Side-chain substitutions in a minibinder against a VOC domain-containing protein

The target was a VOC domain-containing protein from Bacillota.

Target sequence: MINSFSCTNIFSKNTSLLLDFYHEKLEIPILNVIVDDLDGVNLGFIDNAPTICVWDANKWGAPVCGTTSFVFMCDNLDKTCDELRKKGLSFEPPVKFEWGTYELRLKDPDGNEVVVVEVQGN

Starting binder sequence: MTEQQRFSMRQQAAQLIFVLGLKQRNRGKGNPEINRLADAAKAEAARFIADLPRIPLAEAQRRLSKIKRMAKKVADLN

Predicted starting complex, target first:
Amino acid sequence: MINSFSCTNIFSKNTSLLLDFYHEKLEIPILNVIVDDLDGVNLGFIDNAPTICVWDANKWGAPVCGTTSFVFMCDNLDKTCDELRKKGLSFEPPVKFEWGTYELRLKDPDGNEVVVVEVQGN
Amino acid sequence: MTEQQRFSMRQQAAQLIFVLGLKQRNRGKGNPEINRLADAAKAEAARFIADLPRIPLAEAQRRLSKIKRMAKKVADLN
């Protein structure tokens, strides 16, 4: 039976812009590179956890269609938003949802949804 | 070899199997060499995944590097 999530693949015609967003702006670490510096790039925080893998659609092609939503966590969302705005990102203000989460929702350069959730320690 | 290294290598090989299949779907009719090379690379990757629990780190690194070179060759075909 399925017992883990491996990765989400993003196929982009402009992987340099995607890596600037996820790695340079959001500060998601590069864990490994499968093919080239801009192709097959695994982004994540822990080697044995799910990753986002960025692929060059000019080389591999792309799926016909699909929607993607990526969820990240932070300790302090207001501070994170301030830092992201200083790096030049624009987005609607974060929202406190009825079920108790405090979340930022924005889009990457290819229009994929990105969610940043505040998770505070006890 | 650590469990983290094993997980990462298995993931990379599985990712390559997926994109090789995608390349074949998108370009294989127009270039039979893509199909031949992608099938070879996928077979090597599948065998690697099956063997991964029982091989030492140095062998795993060597085999994964070979698979990556095979996949890059497919990636560069049109």

All structures and outcomes below were computed rather than measured, so they are plausible but untested predictions.

Mutant 1. The substitutions were Leu16→Phe/Leu20→Lys. In the binder's first helix, Leu16 rested against target Ile34 and Leu20 grazed target Trp60. Their predicted effect was to weaken binding greatly. The mutant could not be placed reliably on the target. A bulky ring and a new charge may both suit this nonpolar patch poorly, but their effects were not separated.

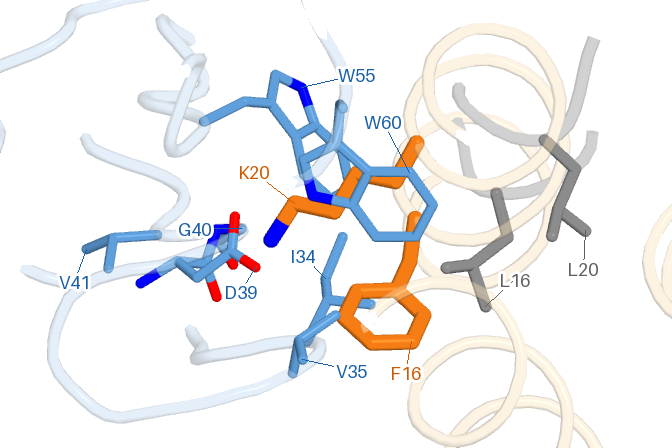
Leu16→Phe/Leu20→Lys near target Ile34, Trp55 and Trp60, with old side chains gray, new ones orange and target residues blue. Dashes in these pictures mark polar contacts in a single prediction; a bond that most other predictions lack is treated as absent in the text.

Mutant 2. In Gln11→Arg/Val19→Ile, the original glutamine hydrogen-bonded to target Thr51 and the Ser6 backbone, while the valine lay against target Phe11, Trp55 and Trp60. According to the prediction, this mutant bound better than the starting design, and it became the baseline. Arg11 hydrogen-bonded to the target backbone at Ser6, Asp47 and Ala49, and Ile19 kept the aromatic contacts. Arginine's reach and multiple donors probably suited the loop, and isoleucine may have filled the aromatic patch better. Either could explain the gain.

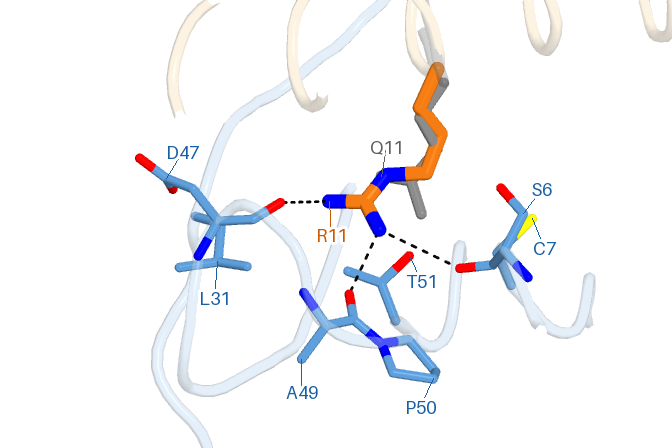
Gln11→Arg with target Ser6, Asp47, Ala49 and Thr51.

Mutant 3. Gln4→Asn/Gln15→Tyr/Ala75→Ile altered the first and third helices. Gln4 had touched target Asn48, and Ala75 target Trp60. Gln15 had hydrogen-bonded to target Asn42 amid Cys7, Ile34 and Trp55. Predicted affinity was severely compromised. No dependable complex emerged, and crowding by the larger tyrosine or isoleucine was one possible cause.

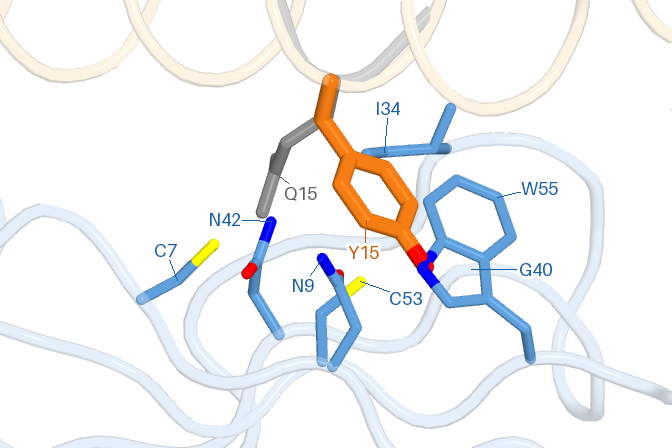
Gln15→Tyr with target Cys7, Ile34, Asn42 and Trp55.

Mutant 4. Ser8→Lys/Phe18→His/Asn26→Trp ran along the first helix. Ser8 had hydrogen-bonded to target Asn32, Phe18 had lain against target Phe11, and Asn26 had hydrogen-bonded to the target backbone at Trp60 and Gly61. For this binder, the combination was predicted to hinder binding. Lys8 formed a salt bridge with target Asp47, and Trp26 spread over target Phe11 and Gly61 to Pro63. However, His18 left target Phe11, and binder Arg11 lost its bond to target Ser6. The new contacts apparently did not repay the lost ones.

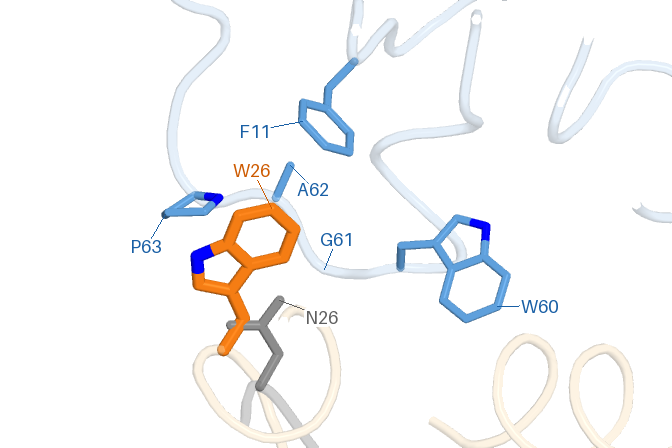
Asn26→Trp with target Phe11, Trp60, Gly61, Ala62 and Pro63.

Mutant 5. Ser8→Tyr/Arg11→Leu/Gln12→Ser replaced the binder residues that met target Asn32, along with the arginine bonded to the target backbone. The expected effect on binding was a drastic weakening. The binder's position on the target became uncertain. A leucine side chain cannot donate hydrogen bonds, which made it a likely contributor, though it was not tested alone.

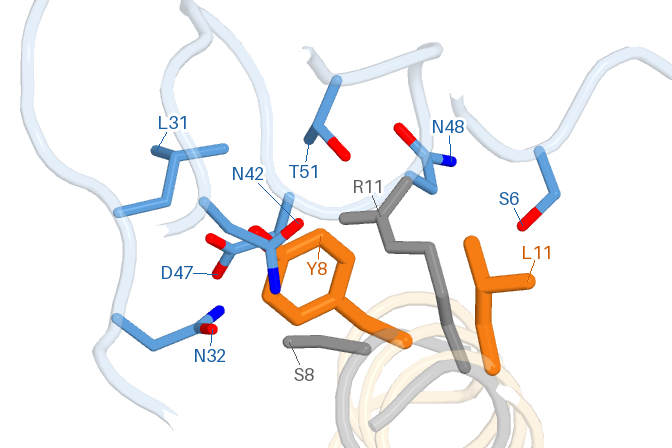
Arg11→Leu and Ser8→Tyr with target Ser6, Asn32, Asp47 and Thr51.

Mutant 6. The substitutions were Gln12→Val/Leu16→Met, at residues that touched target Asn32 and Ile34, respectively. According to the prediction, the mutant bound worse than the baseline. Both new side chains lay against target Ile34, and position 12 no longer reached Asn32. Losing that polar neighbor, or the cost of ordering a flexible methionine, may have been responsible.

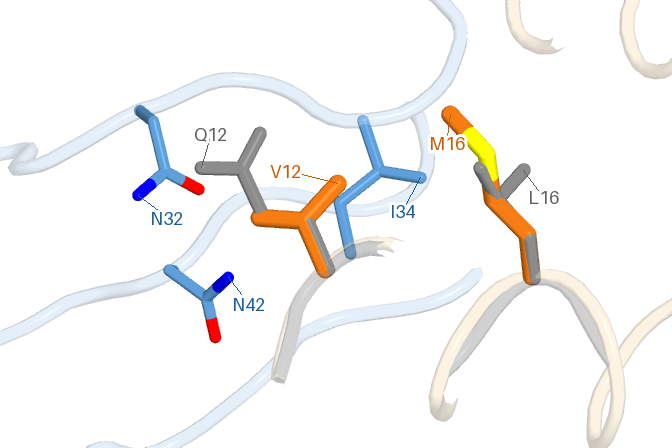
Gln12→Val/Leu16→Met with target Asn32, Ile34 and Asn42.

Mutant 7. Lys23→Tyr replaced a first-helix lysine that lay along target Trp60 and hydrogen-bonded to the backbone of target Lys59. Computed affinity was compromised. Tyrosine kept the Trp60 contact but not the hydrogen bond, and binder Asp76 lost its salt bridge to target Lys59. This suggested that the lysine's amino tip mattered as well as its nonpolar stem.

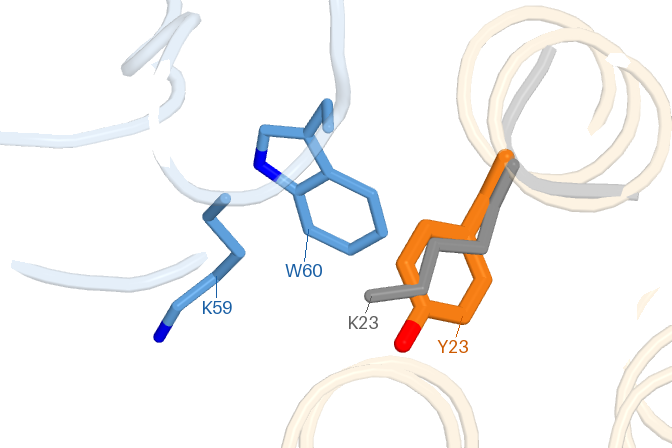
Lys23→Tyr with target Lys59 and Trp60.

Mutant 8. Leu22→Ile changed the branching of a side chain that rested on target Phe11. For this binder, the substitution was predicted to be roughly neutral, and it was not kept. Ile22 held the same contact, so the site appeared to accept either isomer.

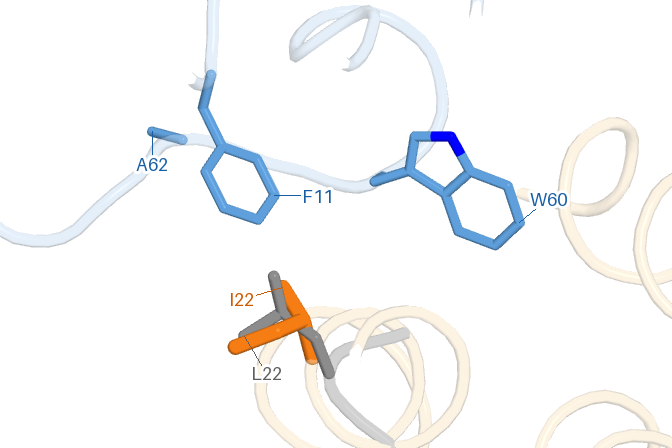
Leu22→Ile with target Phe11, Trp60 and Ala62.

Mutant 9. Gln4→Asn/Lys23→Asp shortened the binder's contact with target Asn48 and reversed the charge beside target Lys59 and Trp60. The modelled effect was to weaken binding sharply. Asn4 gained a hydrogen bond to target Asn48, but Asp23 made none to the Lys59 backbone, and binder Asp76 again lost its salt bridge. A carboxylate cannot donate to a backbone carbonyl, so position 23 was the likelier cause.

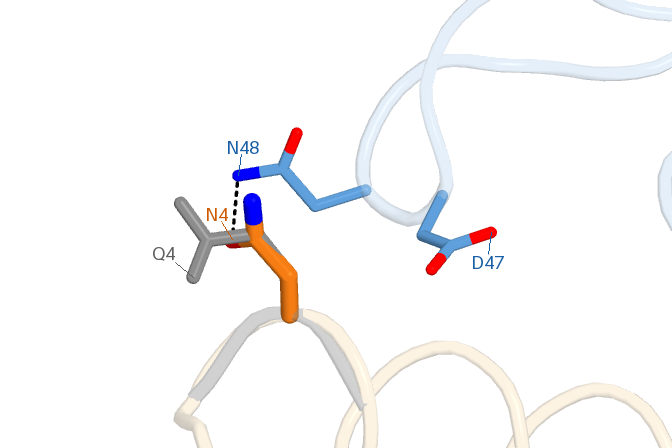
Gln4→Asn with target Asp47 and Asn48.

Mutant 10. In Gln4→Asn/Arg27→Gln/Lys72→Leu, the original Gln4 touched target Asn48, and Arg27 skimmed target Asn58, Lys59 and Gly61. Lys72, in the third helix, lay against target Val35 and near the like charge of target Lys59. According to the prediction, the mutant bound less well than the baseline. Asn4 again hydrogen-bonded to Asn48, Gln27 only brushed Lys59, and Leu72 kept the Val35 contact without the repulsion. These contacts did not explain the decline.

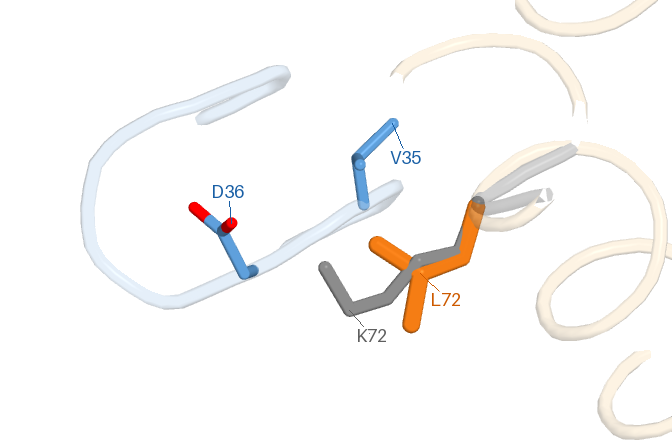
Lys72→Leu with target Val35 and Asp36.

Mutant 11. Leu16→Ile swapped isomers at the binder position facing target Ile34. Predicted affinity was improved, and this mutant became the baseline. Ile16 still met Ile34, and binder Leu20 now settled against target Trp60. Branching closer to the backbone may have allowed a snugger fit across this nonpolar surface.

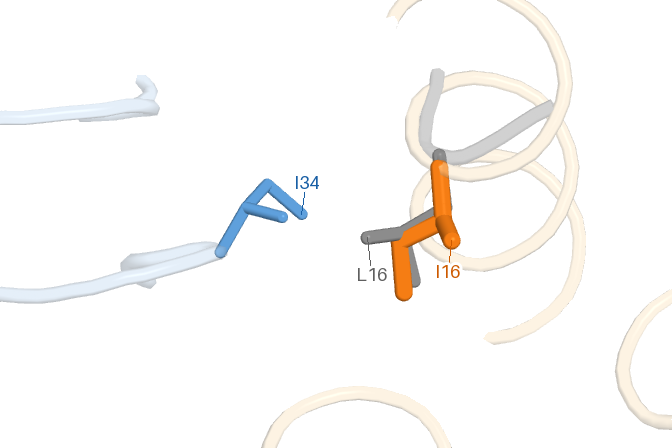
Leu16→Ile with target Ile34.

Mutant 12. Ile16→Asn put an amide in place of the hydrocarbon resting on target Ile34. For this binder, it was predicted to hinder binding severely. Asn16 hardly reached Ile34, and binder Leu20 lost target Trp60, although binder Lys72 gained a salt bridge to target Asp36. Position 16 seemed to need a well-fitted nonpolar group, since an amide finds no hydrogen-bond partner in an isoleucine side chain.

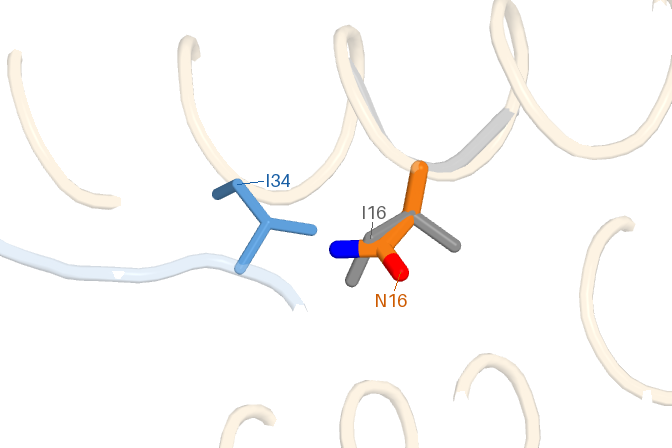
Ile16→Asn with target Ile34.

Mutant 13. Arg11→Lys/Ala71→Glu changed the arginine bonded to the target backbone at Ser6, Asp47 and Ala49, and a third-helix alanine at the edge of target Trp60. The predicted effect was to weaken binding greatly. The model found no trustworthy arrangement. Lysine kept the charge but lacked arginine's broad array of donors, and glutamate may have been too large or polar beside the tryptophan.

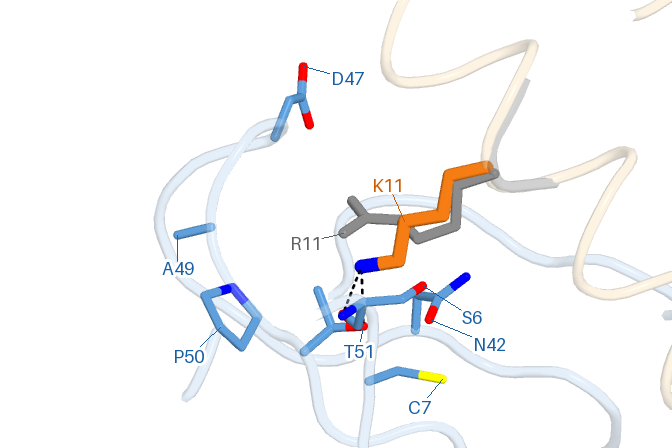
Arg11→Lys with target Ser6, Asp47, Ala49 and Thr51.

Mutant 14. Arg11→Gln/Lys23→Glu/Ala71→Tyr replaced both the arginine and the lysine that bonded to the target backbone, plus the alanine near target Trp60. According to the prediction, the mutant bound far worse than the baseline. Its placement was too uncertain to give contacts. Gln11 had been compatible with docking in the starting design, so the other substitutions probably contributed.

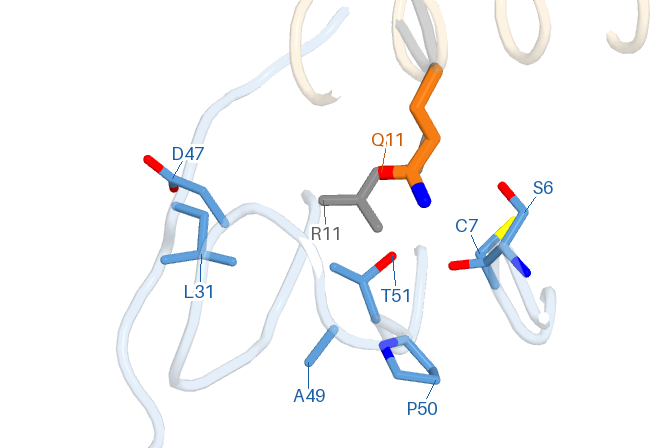
Arg11→Gln with target Ser6, Asp47, Ala49 and Thr51.

Mutant 15. In Ile19→Val/Lys68→Leu, the isoleucine had lain against target Phe11, Trp55 and Trp60. The third-helix lysine had touched target Ile34 and hydrogen-bonded to the backbone of target Val33. Expected affinity was heavily compromised. Both replacements kept the nonpolar contacts, but Leu68 could not make the hydrogen bond. That loss, looser filling by valine, or both may have accounted for the drop.

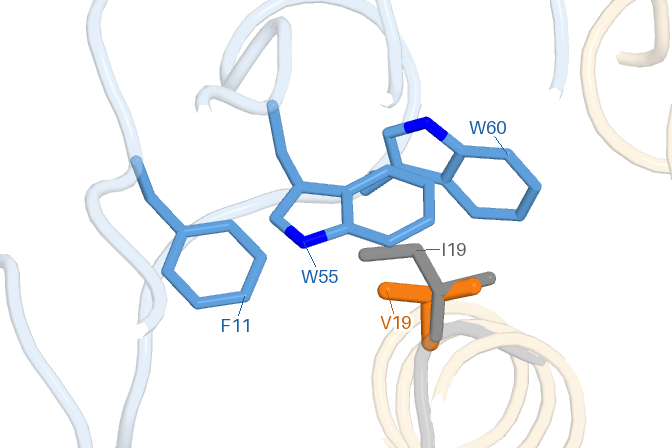
Ile19→Val with target Phe11, Trp55 and Trp60.

Mutant 16. Phe7→Tyr added a hydroxyl to the binder ring lying against target Asn48. For this binder, the change was computed to be about neutral, and the baseline stood. Tyr7 kept Asn48 and also reached target Met73, while binder Gln15 lost target Trp55. The site apparently tolerated the hydroxyl without profiting from it.

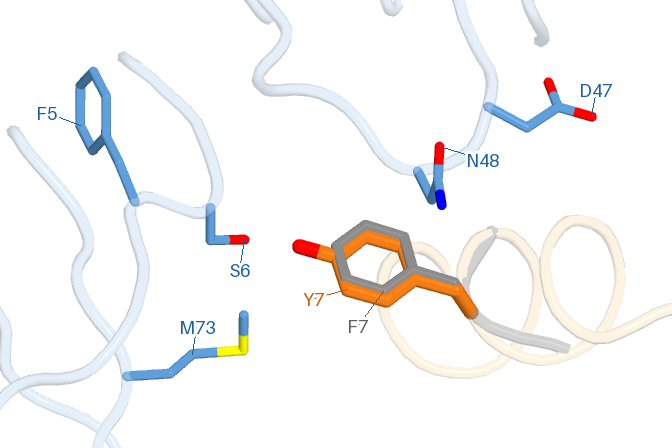
Phe7→Tyr with target Asp47, Asn48 and Met73.

Mutant 17. Gln4→Arg/Phe18→Leu/Leu22→Ile changed the residue touching target Asn48 and the pair resting on target Phe11. The predicted effect was to weaken binding. Arg4 and Ile22 kept their partners, but Leu18 left Phe11 and only grazed target Asn9. Since Ile22 alone had been neutral, and His18 had also lost Phe11, removing the phenyl ring was the most plausible cause.

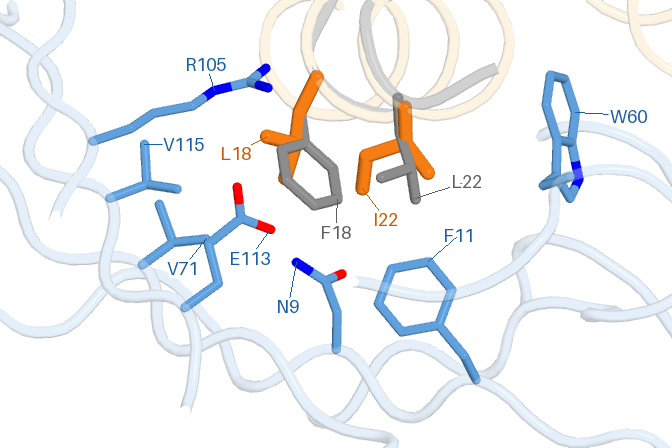
Leu22→Ile and Phe18→Leu with target Asn9, Phe11 and Trp60.

Mutant 18. The substitutions were Gln4→Arg/Ala14→Glu/Arg25→Glu, all in the first helix. Gln4 touched target Asn48, whereas Ala14 and Arg25 had no lasting contact with the target. According to the prediction, the mutant bound better than the baseline, which it then replaced. Arg4 still lay against Asn48, and neither glutamate engaged the target steadily. The contacts did not explain the gain, although altered charge or helix stability might have.

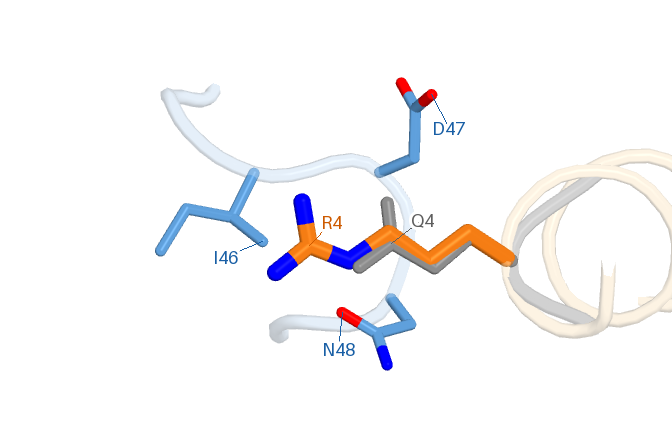
Gln4→Arg with target Ile46, Asp47 and Asn48.

Mutant 19. Ala71→Tyr enlarged the third-helix residue that only skimmed target Trp60. Predicted affinity was severely compromised. Tyr71 touched target Ile34, Val35, Trp55 and Trp60, but binder Asp76 lost its salt bridge to target Lys59. The ring may have wedged the helix out of position, a reminder that added contact need not mean a better fit.

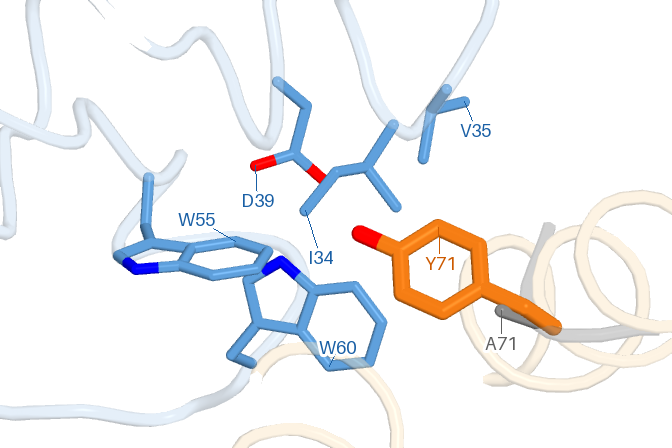
Ala71→Tyr with target Ile34, Val35, Trp55 and Trp60.

The best design overall was mutant 18, which carried Gln4→Arg/Gln11→Arg/Ala14→Glu/Leu16→Ile/Val19→Ile/Arg25→Glu. It was predicted to bind far better than the starting design, and its interface was modelled with confidence.

Final binder sequence: MTERQRFSMRRQAEQIIFILGLKQENRGKGNPEINRLADAAKAEAARFIADLPRIPLAEAQRRLSKIKRMAKKVADLN

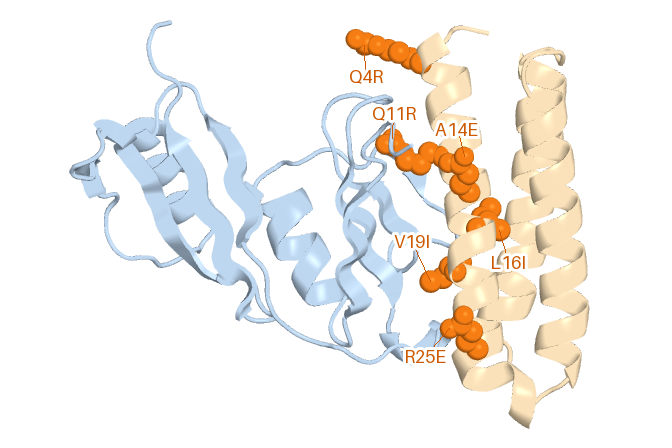
The final complex, with the target pale blue, the binder pale orange and side chains that differ from the start shown as orange spheres.

The predictions favored a closely fitted nonpolar center on the binder's first helix. Ile16 met target Ile34, Ile19 met target Phe11, Trp55 and Trp60, and Leu20 added to the Trp60 contact. Target Phe11 was also covered by a phenylalanine at binder position 18 and either leucine or isoleucine at 22.

Around this center, the predictions favored side chains that donate hydrogen bonds to the target's backbone: Arg11 to Ser6, Asp47 and Ala49, Lys23 to Lys59, Asn26 to Trp60 and Gly61, and Lys68 to Val33. The best design also kept binder Ser8 and Gln12 at target Asn32, Gln15 at target Asn42, and the salt bridge from Asp76 to target Lys59. Of the backbone donors, only Lys23 was tested alone, so support for the others was less direct.

The clearest things to avoid in the binder were a polar residue at 16, loss of the lysine at 23 and a bulky ring at 71. Mutants that replaced Arg11 or Phe18 also fared worse in the predictions, always alongside other substitutions. Extra contacts or salt bridges offered no predicted advantage when they came at the expense of the nonpolar fit or the backbone hydrogen bonds.